# Antibody Fv design against a YhcG N-terminal domain-containing protein

Target, the YhcG N-terminal domain-containing protein from Neisseriaceae: MGKEMAMMPADYVQWLADIKNRVLTARQRAALAVNAELVSLYWHIGRDILQRQAAQGWGSKVIDRLGRDLREAFPEMKGFSTRNLKYMRAFAEAWTDFEIVQQVAAQLPWFHLCTLIDKMKDTQQTENKR

Starting Fv (heavy chain H: and light chain L:, each numbered sequentially): VH: QVQLQESGPGLVKPSETLSLTCTVSGFSSKDTFFHWVRQAPGKGLEWLGVITYDGFTNYNTPFTSRLTISVDTSKNQFSLKLSSVTAADTAVYYCARSENTAFAHWGQGTLVTVSS VL: EIVLTQSPDFQSVTPKEKVTITCRASQSVWDYLHWYQQKPDQSPKLLIKHISELHSGIPSRFSGSGSGTDFTLTINSLEAEDAATYYCQQTYIYPRTFGQGTKLEIK

This is the structural model for those sequences.
Amino acid sequence: MGKEMAMMPADYVQWLADIKNRVLTARQRAALAVNAELVSLYWHIGRDILQRQAAQGWGSKVIDRLGRDLREAFPEMKGFSTRNLKYMRAFAEAWTDFEIVQQVAAQLPWFHLCTLIDKMKDTQQTENKR
Amino acid sequence: QVQLQESGPGLVKPSETLSLTCTVSGFSSKDTFFHWVRQAPGKGLEWLGVITYDGFTNYNTPFTSRLTISVDTSKNQFSLKLSSVTAADTAVYYCARSENTAFAHWGQGTLVTVSS
Amino acid sequence: EIVLTQSPDFQSVTPKEKVTITCRASQSVWDYLHWYQQKPDQSPKLLIKHISELHSGIPSRFSGSGSGTDFTLTINSLEAEDAATYYCQQTYIYPRTFGQGTKLEIK
């Protein structure tokens, strides 16, 4: 008796490689779809924070309170830290056009967007020194 | 300021490809979204798809197998090709430009008739 | 796909009256709801964007209201030139979709 691989000739090996590629592709598409919904939600939360701070005089502590209330309402969800809520606000401040946000949300994970936001702050600080 | 103008043949035979061009003139931002919308005689508005200058596209589901939208940035033109047309594709075709998702700028429209 | 249902399909109205047109979405569209006016043999014209924001050059007799799934276009004192077909549009998700239209005629 040969090995299990020897019982399955080259067409089995090629078939298995194709299935593995299809599995990896499907996982990536699913993760991108979940990420797109999450990024869109985070942008809208950030936009709502900006609007309420401008229109209703919400103070700087409102983000801490919002974070506690959201974690209480949705205890199994992650992402409602004060730091992450501040990133959501910064995201909505940096990109005001939802049409562009929809395109970006389909392509970039949330932590990458946070990194871009940090780099934009560094660029502004460098230009201000000049 | 921004102006859109559709152009192309007004008559197309069944089973052939409908081909239209939208020419953009006036001041325009590179980060804008261009759409094709059609309206069959006496009917409502039907969104077909969108393109950006960097090639992002999204097509309405019934058209994904027949529709291609493309851009020629050197001419400030974007185009529509709809293959295998039937009488059901007879419509006025509009190009439009959106701003923060709202379609603020429309071309005048061009009637395309599919007939033998 | 989000379906938008307008009401009424058709309305014959007297000048100077207040007119309301409704648009109901099959699911929440947040504030990505816009209104267009189309006169016979013309292209659509943006009236109201993001529920209630009047587009540049549009008369103040037009206003929009609503939230989530239920939206209203109001013409406060109808003028003769307002005879047209009116469409709502959602742009929250792809595909972009329009309501079936509401035709207004002047008595």

All structures here are computed, and every binding outcome is a prediction drawn from them, not a measurement.

## The light-chain loops and CDR-H1

Step 1. L:D31R + L:Y32K + L:Y92F, compared with the starting design, produces far looser predicted binding. Originally, L:D31 forms a salt bridge with target R47, and L:Y32 hydrogen-bonds to target H44 and R47 while resting against H44 and F98. L:Y92 also lies on target F98. The variant cannot be placed reliably. Positive charges next to a target arginine are a plausible cause, though the mutations are not tested separately. The starting design remains the working design.

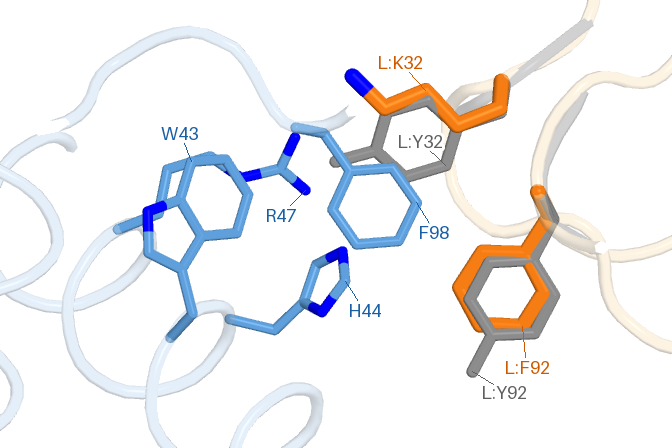
L:Y32K and L:Y92F laid onto the earlier pose, with old side chains gray, new ones orange and target W43, H44, R47 and F98 blue. Here and below, any dashes link polar atoms that lie close in one sampled model; the discussion ignores those that don't recur across predictions.

Step 2. L:T91V has essentially no predicted effect on binding to the target. Threonine and the similarly sized valine both just graze target F98 and Q102, which suggests that this CDR-L3 hydroxyl contributes little. The working design keeps threonine.

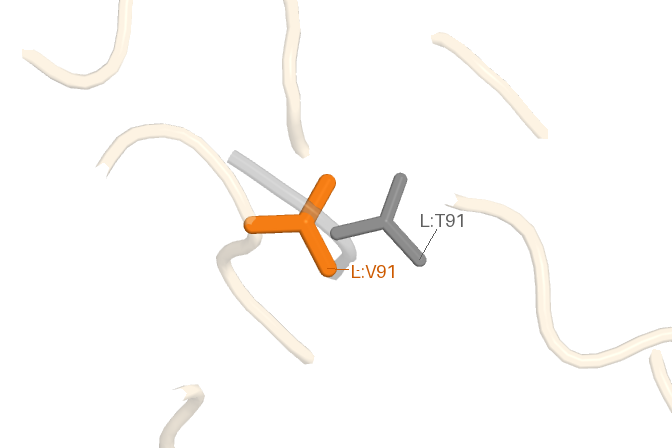
L:T91V, with no target residue near enough to draw.

Step 3. L:T91Y is predicted to bind more weakly than the working design and is dropped. Threonine sits at the edge of target F98 and Q102, whereas the tyrosine variant has no dependable pose. Since valine is tolerated, the position may have room only for a small side chain.

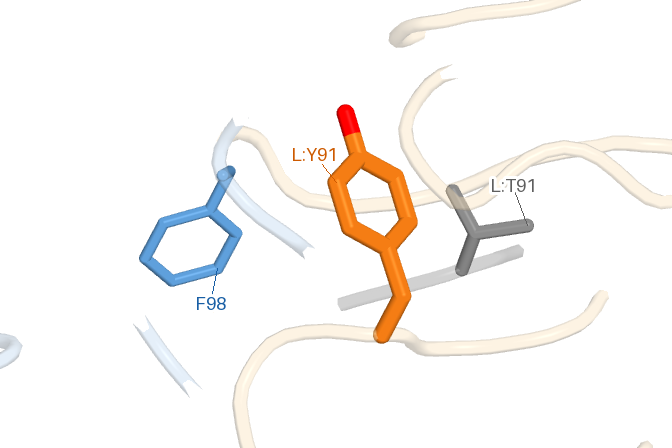
L:T91Y beside target F98.

Step 4. What H:F33L + L:W30S + L:Y32R does to predicted binding is reduce it sharply. The set removes the rings that lie against target E99 and I100 (H:F33), H44 (L:W30), and H44 and F98 (L:Y32). No convincing complex emerges, so lost aromatic packing is only an inferred cause. The set is discarded.

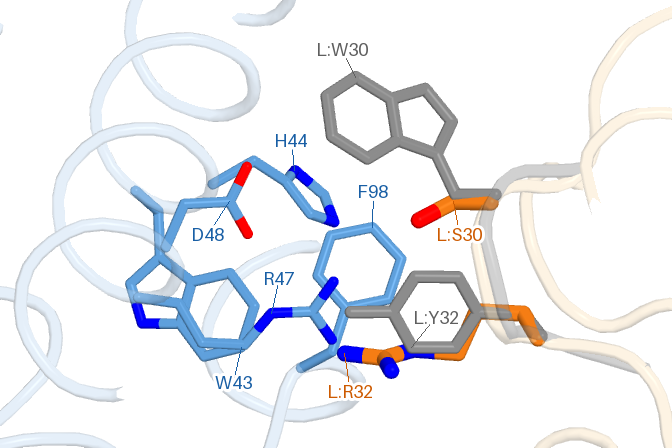
L:Y32R and L:W30S laid onto the earlier pose, near target W43, H44, R47, D48 and F98.

Step 5. In the H:F33K variant, predicted recognition of the target is far poorer than in the working design. The CDR-H1 phenylalanine covers target E99 and I100, and replacing it is enough to leave the pose uncertain. Lysine could in principle pair with the glutamate, but a flat, nonpolar surface appears to matter more. Phenylalanine stays.

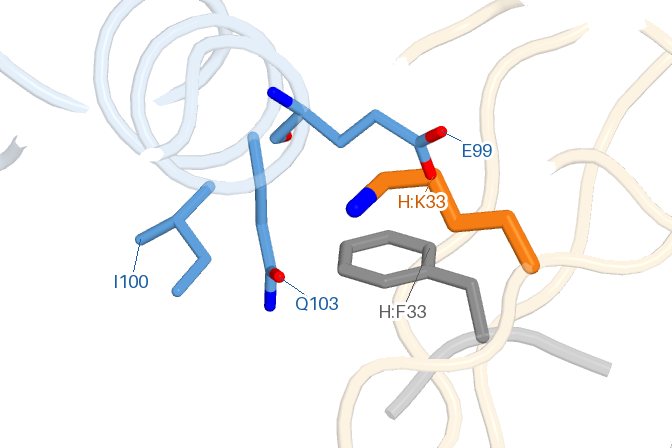
H:F33K with target E99, I100 and Q103.

## CDR-H3 and CDR-L1

Step 6. If H:N100K is applied, binding is expected to stay about flat. The CDR-H3 asparagine only skims target D97, F98 and E99, while the lysine makes a backbone hydrogen bond to E99. Elsewhere, L:Y92 gains contact with target S40 and L:Y32 loses its bond to target R47. These shifts may cancel out, and the mutation is not kept.

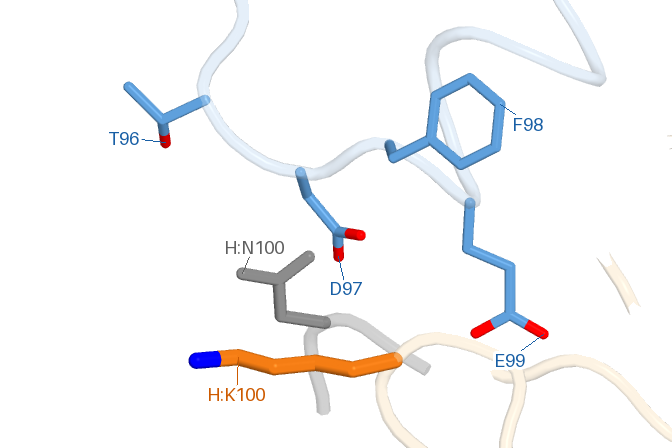
H:N100K near target T96, D97, F98 and E99.

Step 7. L:D31E produces tighter predicted binding than the working design. Both acids form a salt bridge with target R47, so the contacts alone do not explain the gain. Glutamate's extra methylene may let it meet the arginine with less strain. L:E31 joins the working design.

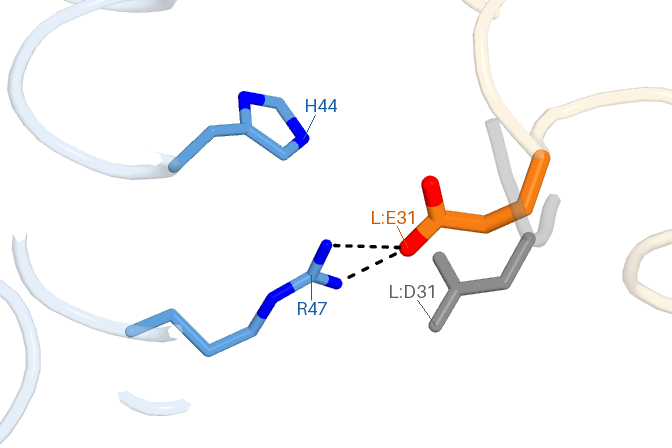
L:D31E with target H44 and R47.

Step 8. H:F33N + H:T101Y + L:R96N is predicted to be highly unfavorable for binding. In the working design, H:F33 rests on target E99, I100 and Q103, H:T101 meets target E99 through packing and a backbone hydrogen bond, and L:R96 bonds to target Q102. The variant has no trustworthy pose, perhaps because so much of the hold on this helical stretch changes at once. None of the mutations is retained.

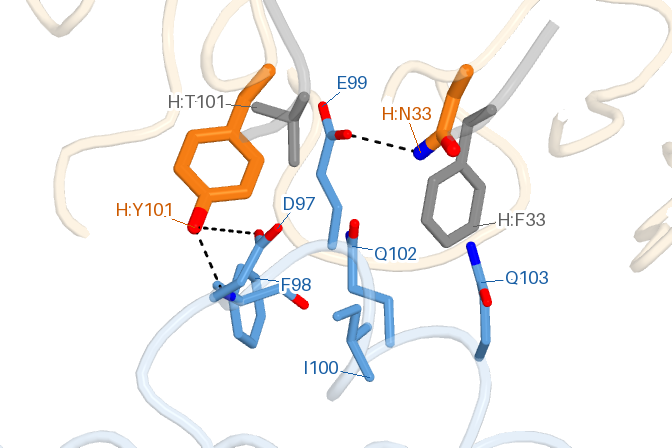
H:T101Y and H:F33N among target D97, F98, E99, I100, Q102 and Q103.

Step 9. Against the working design, L:W30L is modeled as stronger. Tryptophan lies on target L41 and H44. Leucine keeps only H44, while L:Y94 newly settles against target Q102. The smaller hydrophobic side chain may allow the light chain to seat better, and it is carried forward.

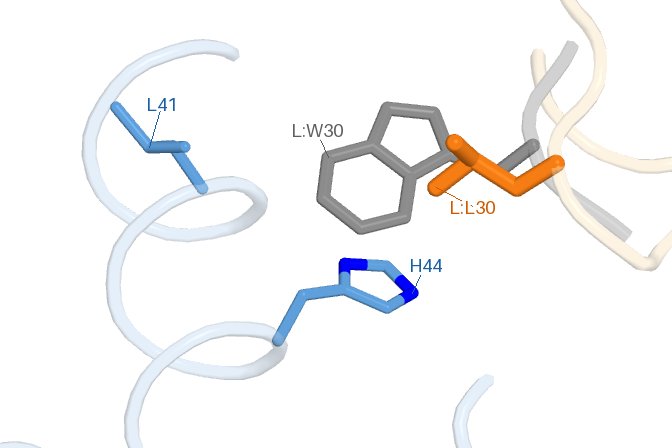
L:W30L beside target L41 and H44.

## CDR-L3 and CDR-H2 around target Q102 and Q103

Step 10. The predicted effect of H:T52S + L:E31Q + L:R96N is to reduce binding greatly. L:Q31 loses the salt bridge to target R47 and merely brushes H44, and L:N96 loses the arginine's bond to target Q102. H:S52, like threonine, hardly reaches target Q103. Contacts also shift around H:N100, L:Y32 releases target R47, and H:F56 gains packing on target A106 and Q107. The lost polar interactions probably outweigh the gains, and the set is dropped.

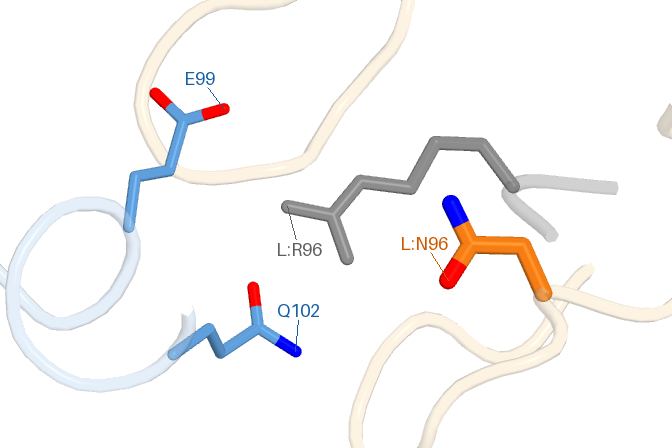
L:R96N with target E99 and Q102.

Step 11. With L:Y92F, computed recognition of the target about equals that of the working design. Either ring lies on target F98, and the backbone hydrogen bond to target Q102 persists. The hydroxyl therefore looks dispensable, which also makes this mutation an unlikely sole cause of the loss in step 1. Tyrosine stays.

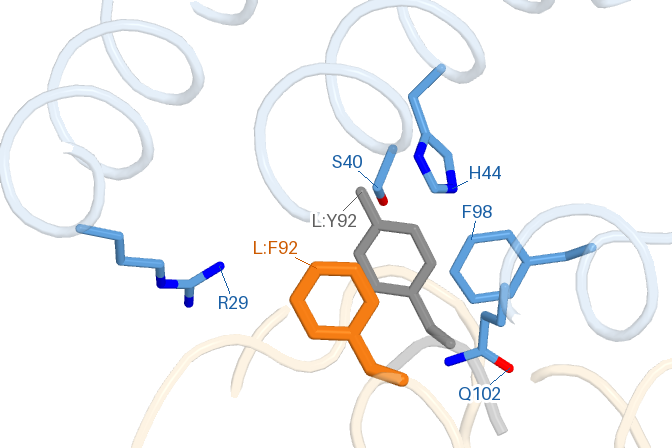
L:Y92F among target R29, S40, H44, F98 and Q102.

Step 12. If H:T52N + H:N58Q + H:A104L is applied, predicted binding goes up. H:N52 turns a glancing contact with target Q103 into a hydrogen bond, a pairing that suits amides because each can donate and accept. H:Q58 now just reaches target A106, and H:L104, like the alanine, makes no lasting target contact. H:H35 also gains a bond to target E99. The new bonds are a reasonable explanation, but no single mutation can be credited. All three enter the working design.

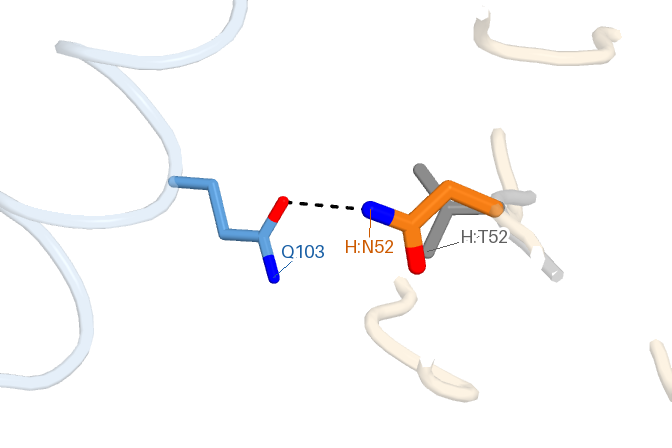
H:T52N beside target Q103.

## The loops around target D97 to I100

Step 13. H:S98Y + H:N100R + L:I93H gives far looser computed binding than the working design. H:N100 hydrogen-bonds along target D97, F98 and E99, whereas arginine holds none of them. H:Y98 trades serine's bond to target E99 for packing there and a bond to D97, and H:T101 loses its backbone bond to target E99. New bonds from L:H93 to target E37 and from L:Y94 to target E99 do not compensate. Lysine alone was tolerated in place of H:N100, so the combined bulk may be what unseats CDR-H3. The set is discarded.

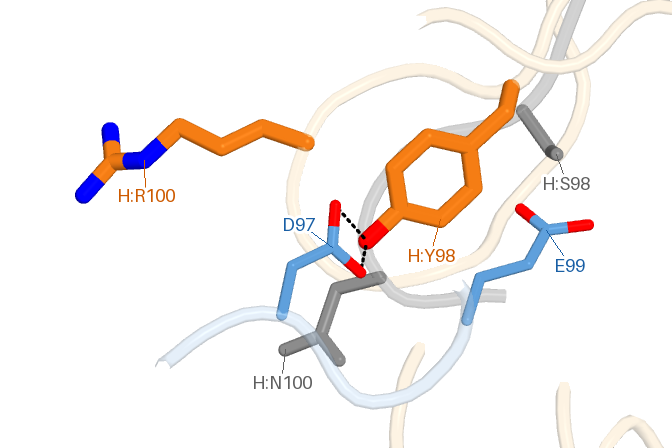
H:N100R and H:S98Y near target D97 and E99, with the old binder laid onto the new pose.

Step 14. H:T101I + L:Y32M + L:Y94Q is computed to be strongly unfavorable. The original residues engage target E99 (H:T101), H44 and F98 (L:Y32), and Q102 (L:Y94). The variant cannot be positioned with confidence. Methionine lacks both the ring and the hydroxyl of tyrosine, which may contribute, but its share is unknown. The working design is unchanged.

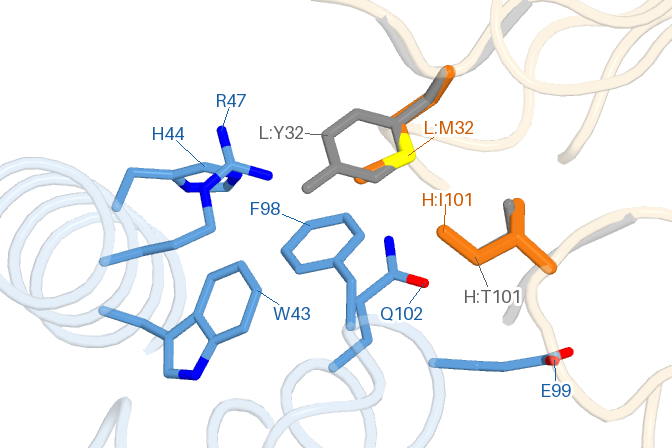
H:T101I and L:Y32M laid onto the earlier pose, with target W43, H44, R47, F98, E99 and Q102.

Step 15. H:F33L + H:E99Y + L:I93V is predicted to be much weaker than the working design. Leucine still reaches target E99 and Q103 but loses I100, while the other mutated positions stay marginal before and after. H:D31 also comes off target I100, H:D54 loses its bond to target Q103, and H:N100 loses its bond to the target F98 backbone. The missing ring may loosen its neighbors, although the added tyrosine could also disturb them. The set is not kept.

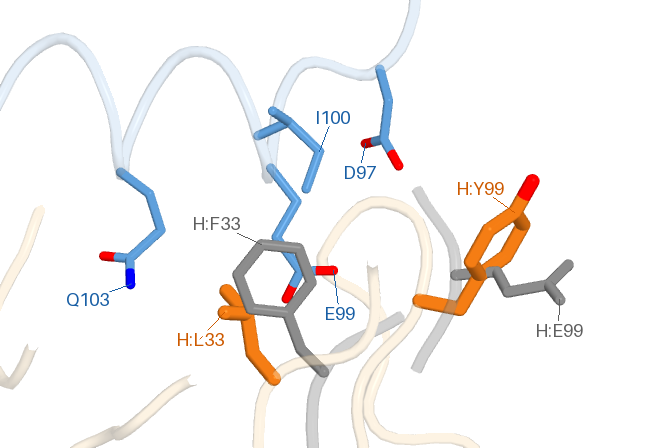
H:F33L and H:E99Y with target D97, E99, I100 and Q103.

Step 16. H:F33Y does essentially nothing to predicted binding. The ring still covers target E99, I100 and Q103, and tyrosine adds a hydrogen bond to Q103. H:D54 loses its own bond to that residue, so the exchange appears even. The working design keeps phenylalanine.

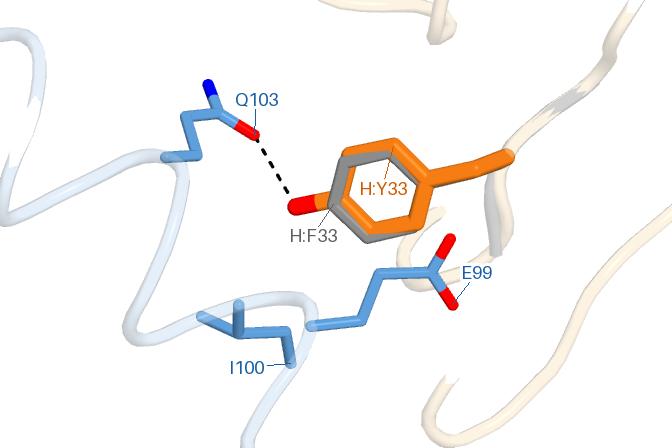
H:F33Y against target E99, I100 and Q103.

Step 17. In the H:F33M + H:F56I + L:Y92P variant, modeled recognition is far poorer than in the working design. The rings removed lie on target E99, I100 and Q103 (H:F33), Q103, A106 and Q107 (H:F56), and F98 (L:Y92). Proline may also distort the backbone that bonds to target Q102. Without a reliable pose these causes remain guesses, and the set is dropped.

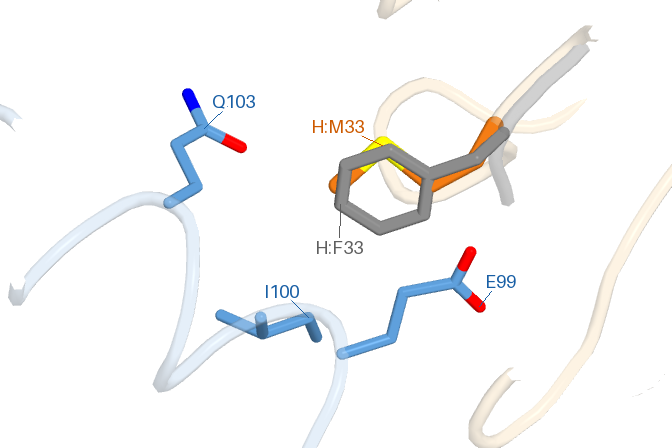
H:F33M laid onto the earlier pose, near target E99, I100 and Q103.

## The whole interface

The best design overall is the working design from step 12, carrying L:W30L + L:D31E + H:T52N + H:N58Q + H:A104L. It is predicted to bind far better than the start, with moderate confidence in the modeled interface.

Final sequence: VH: QVQLQESGPGLVKPSETLSLTCTVSGFSSKDTFFHWVRQAPGKGLEWLGVINYDGFTQYNTPFTSRLTISVDTSKNQFSLKLSSVTAADTAVYYCARSENTAFLHWGQGTLVTVSS VL: EIVLTQSPDFQSVTPKEKVTITCRASQSVLEYLHWYQQKPDQSPKLLIKHISELHSGIPSRFSGSGSGTDFTLTINSLEAEDAATYYCQQTYIYPRTFGQGTKLEIK

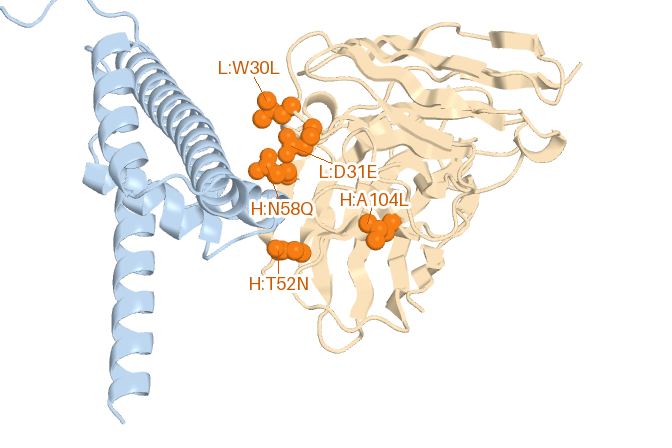
The final complex, with the target pale blue, the binder pale orange and side chains that differ from the start as orange spheres.

At target H44 and R47, the predictions favor a leucine, an acid and an aromatic ring: L:L30 over tryptophan, L:E31 over aspartate, and L:Y32, although that tyrosine is only ever replaced alongside other residues. Target F98 accepts either L:Y92 or phenylalanine, and neighboring L:T91 is best kept small.

Around target E99, I100 and Q103, they favor an aromatic ring at H:F33, with tyrosine about equal. Compact polar residues (H:S98, H:N100 and H:T101) bond along target D97 to E99, and the long, positive L:R96 reaches target E99 and Q102. H:N52 and H:D54 supply hydrogen bonds to target Q103, with the H:F56 ring alongside.

The predictions disfavor lysine in place of H:F33 and tyrosine in place of L:T91. On the less certain evidence of combined mutations, they also disfavor removing the acid opposite target R47, shortening L:R96, crowding CDR-H3 with large side chains, and stripping several interface rings at once.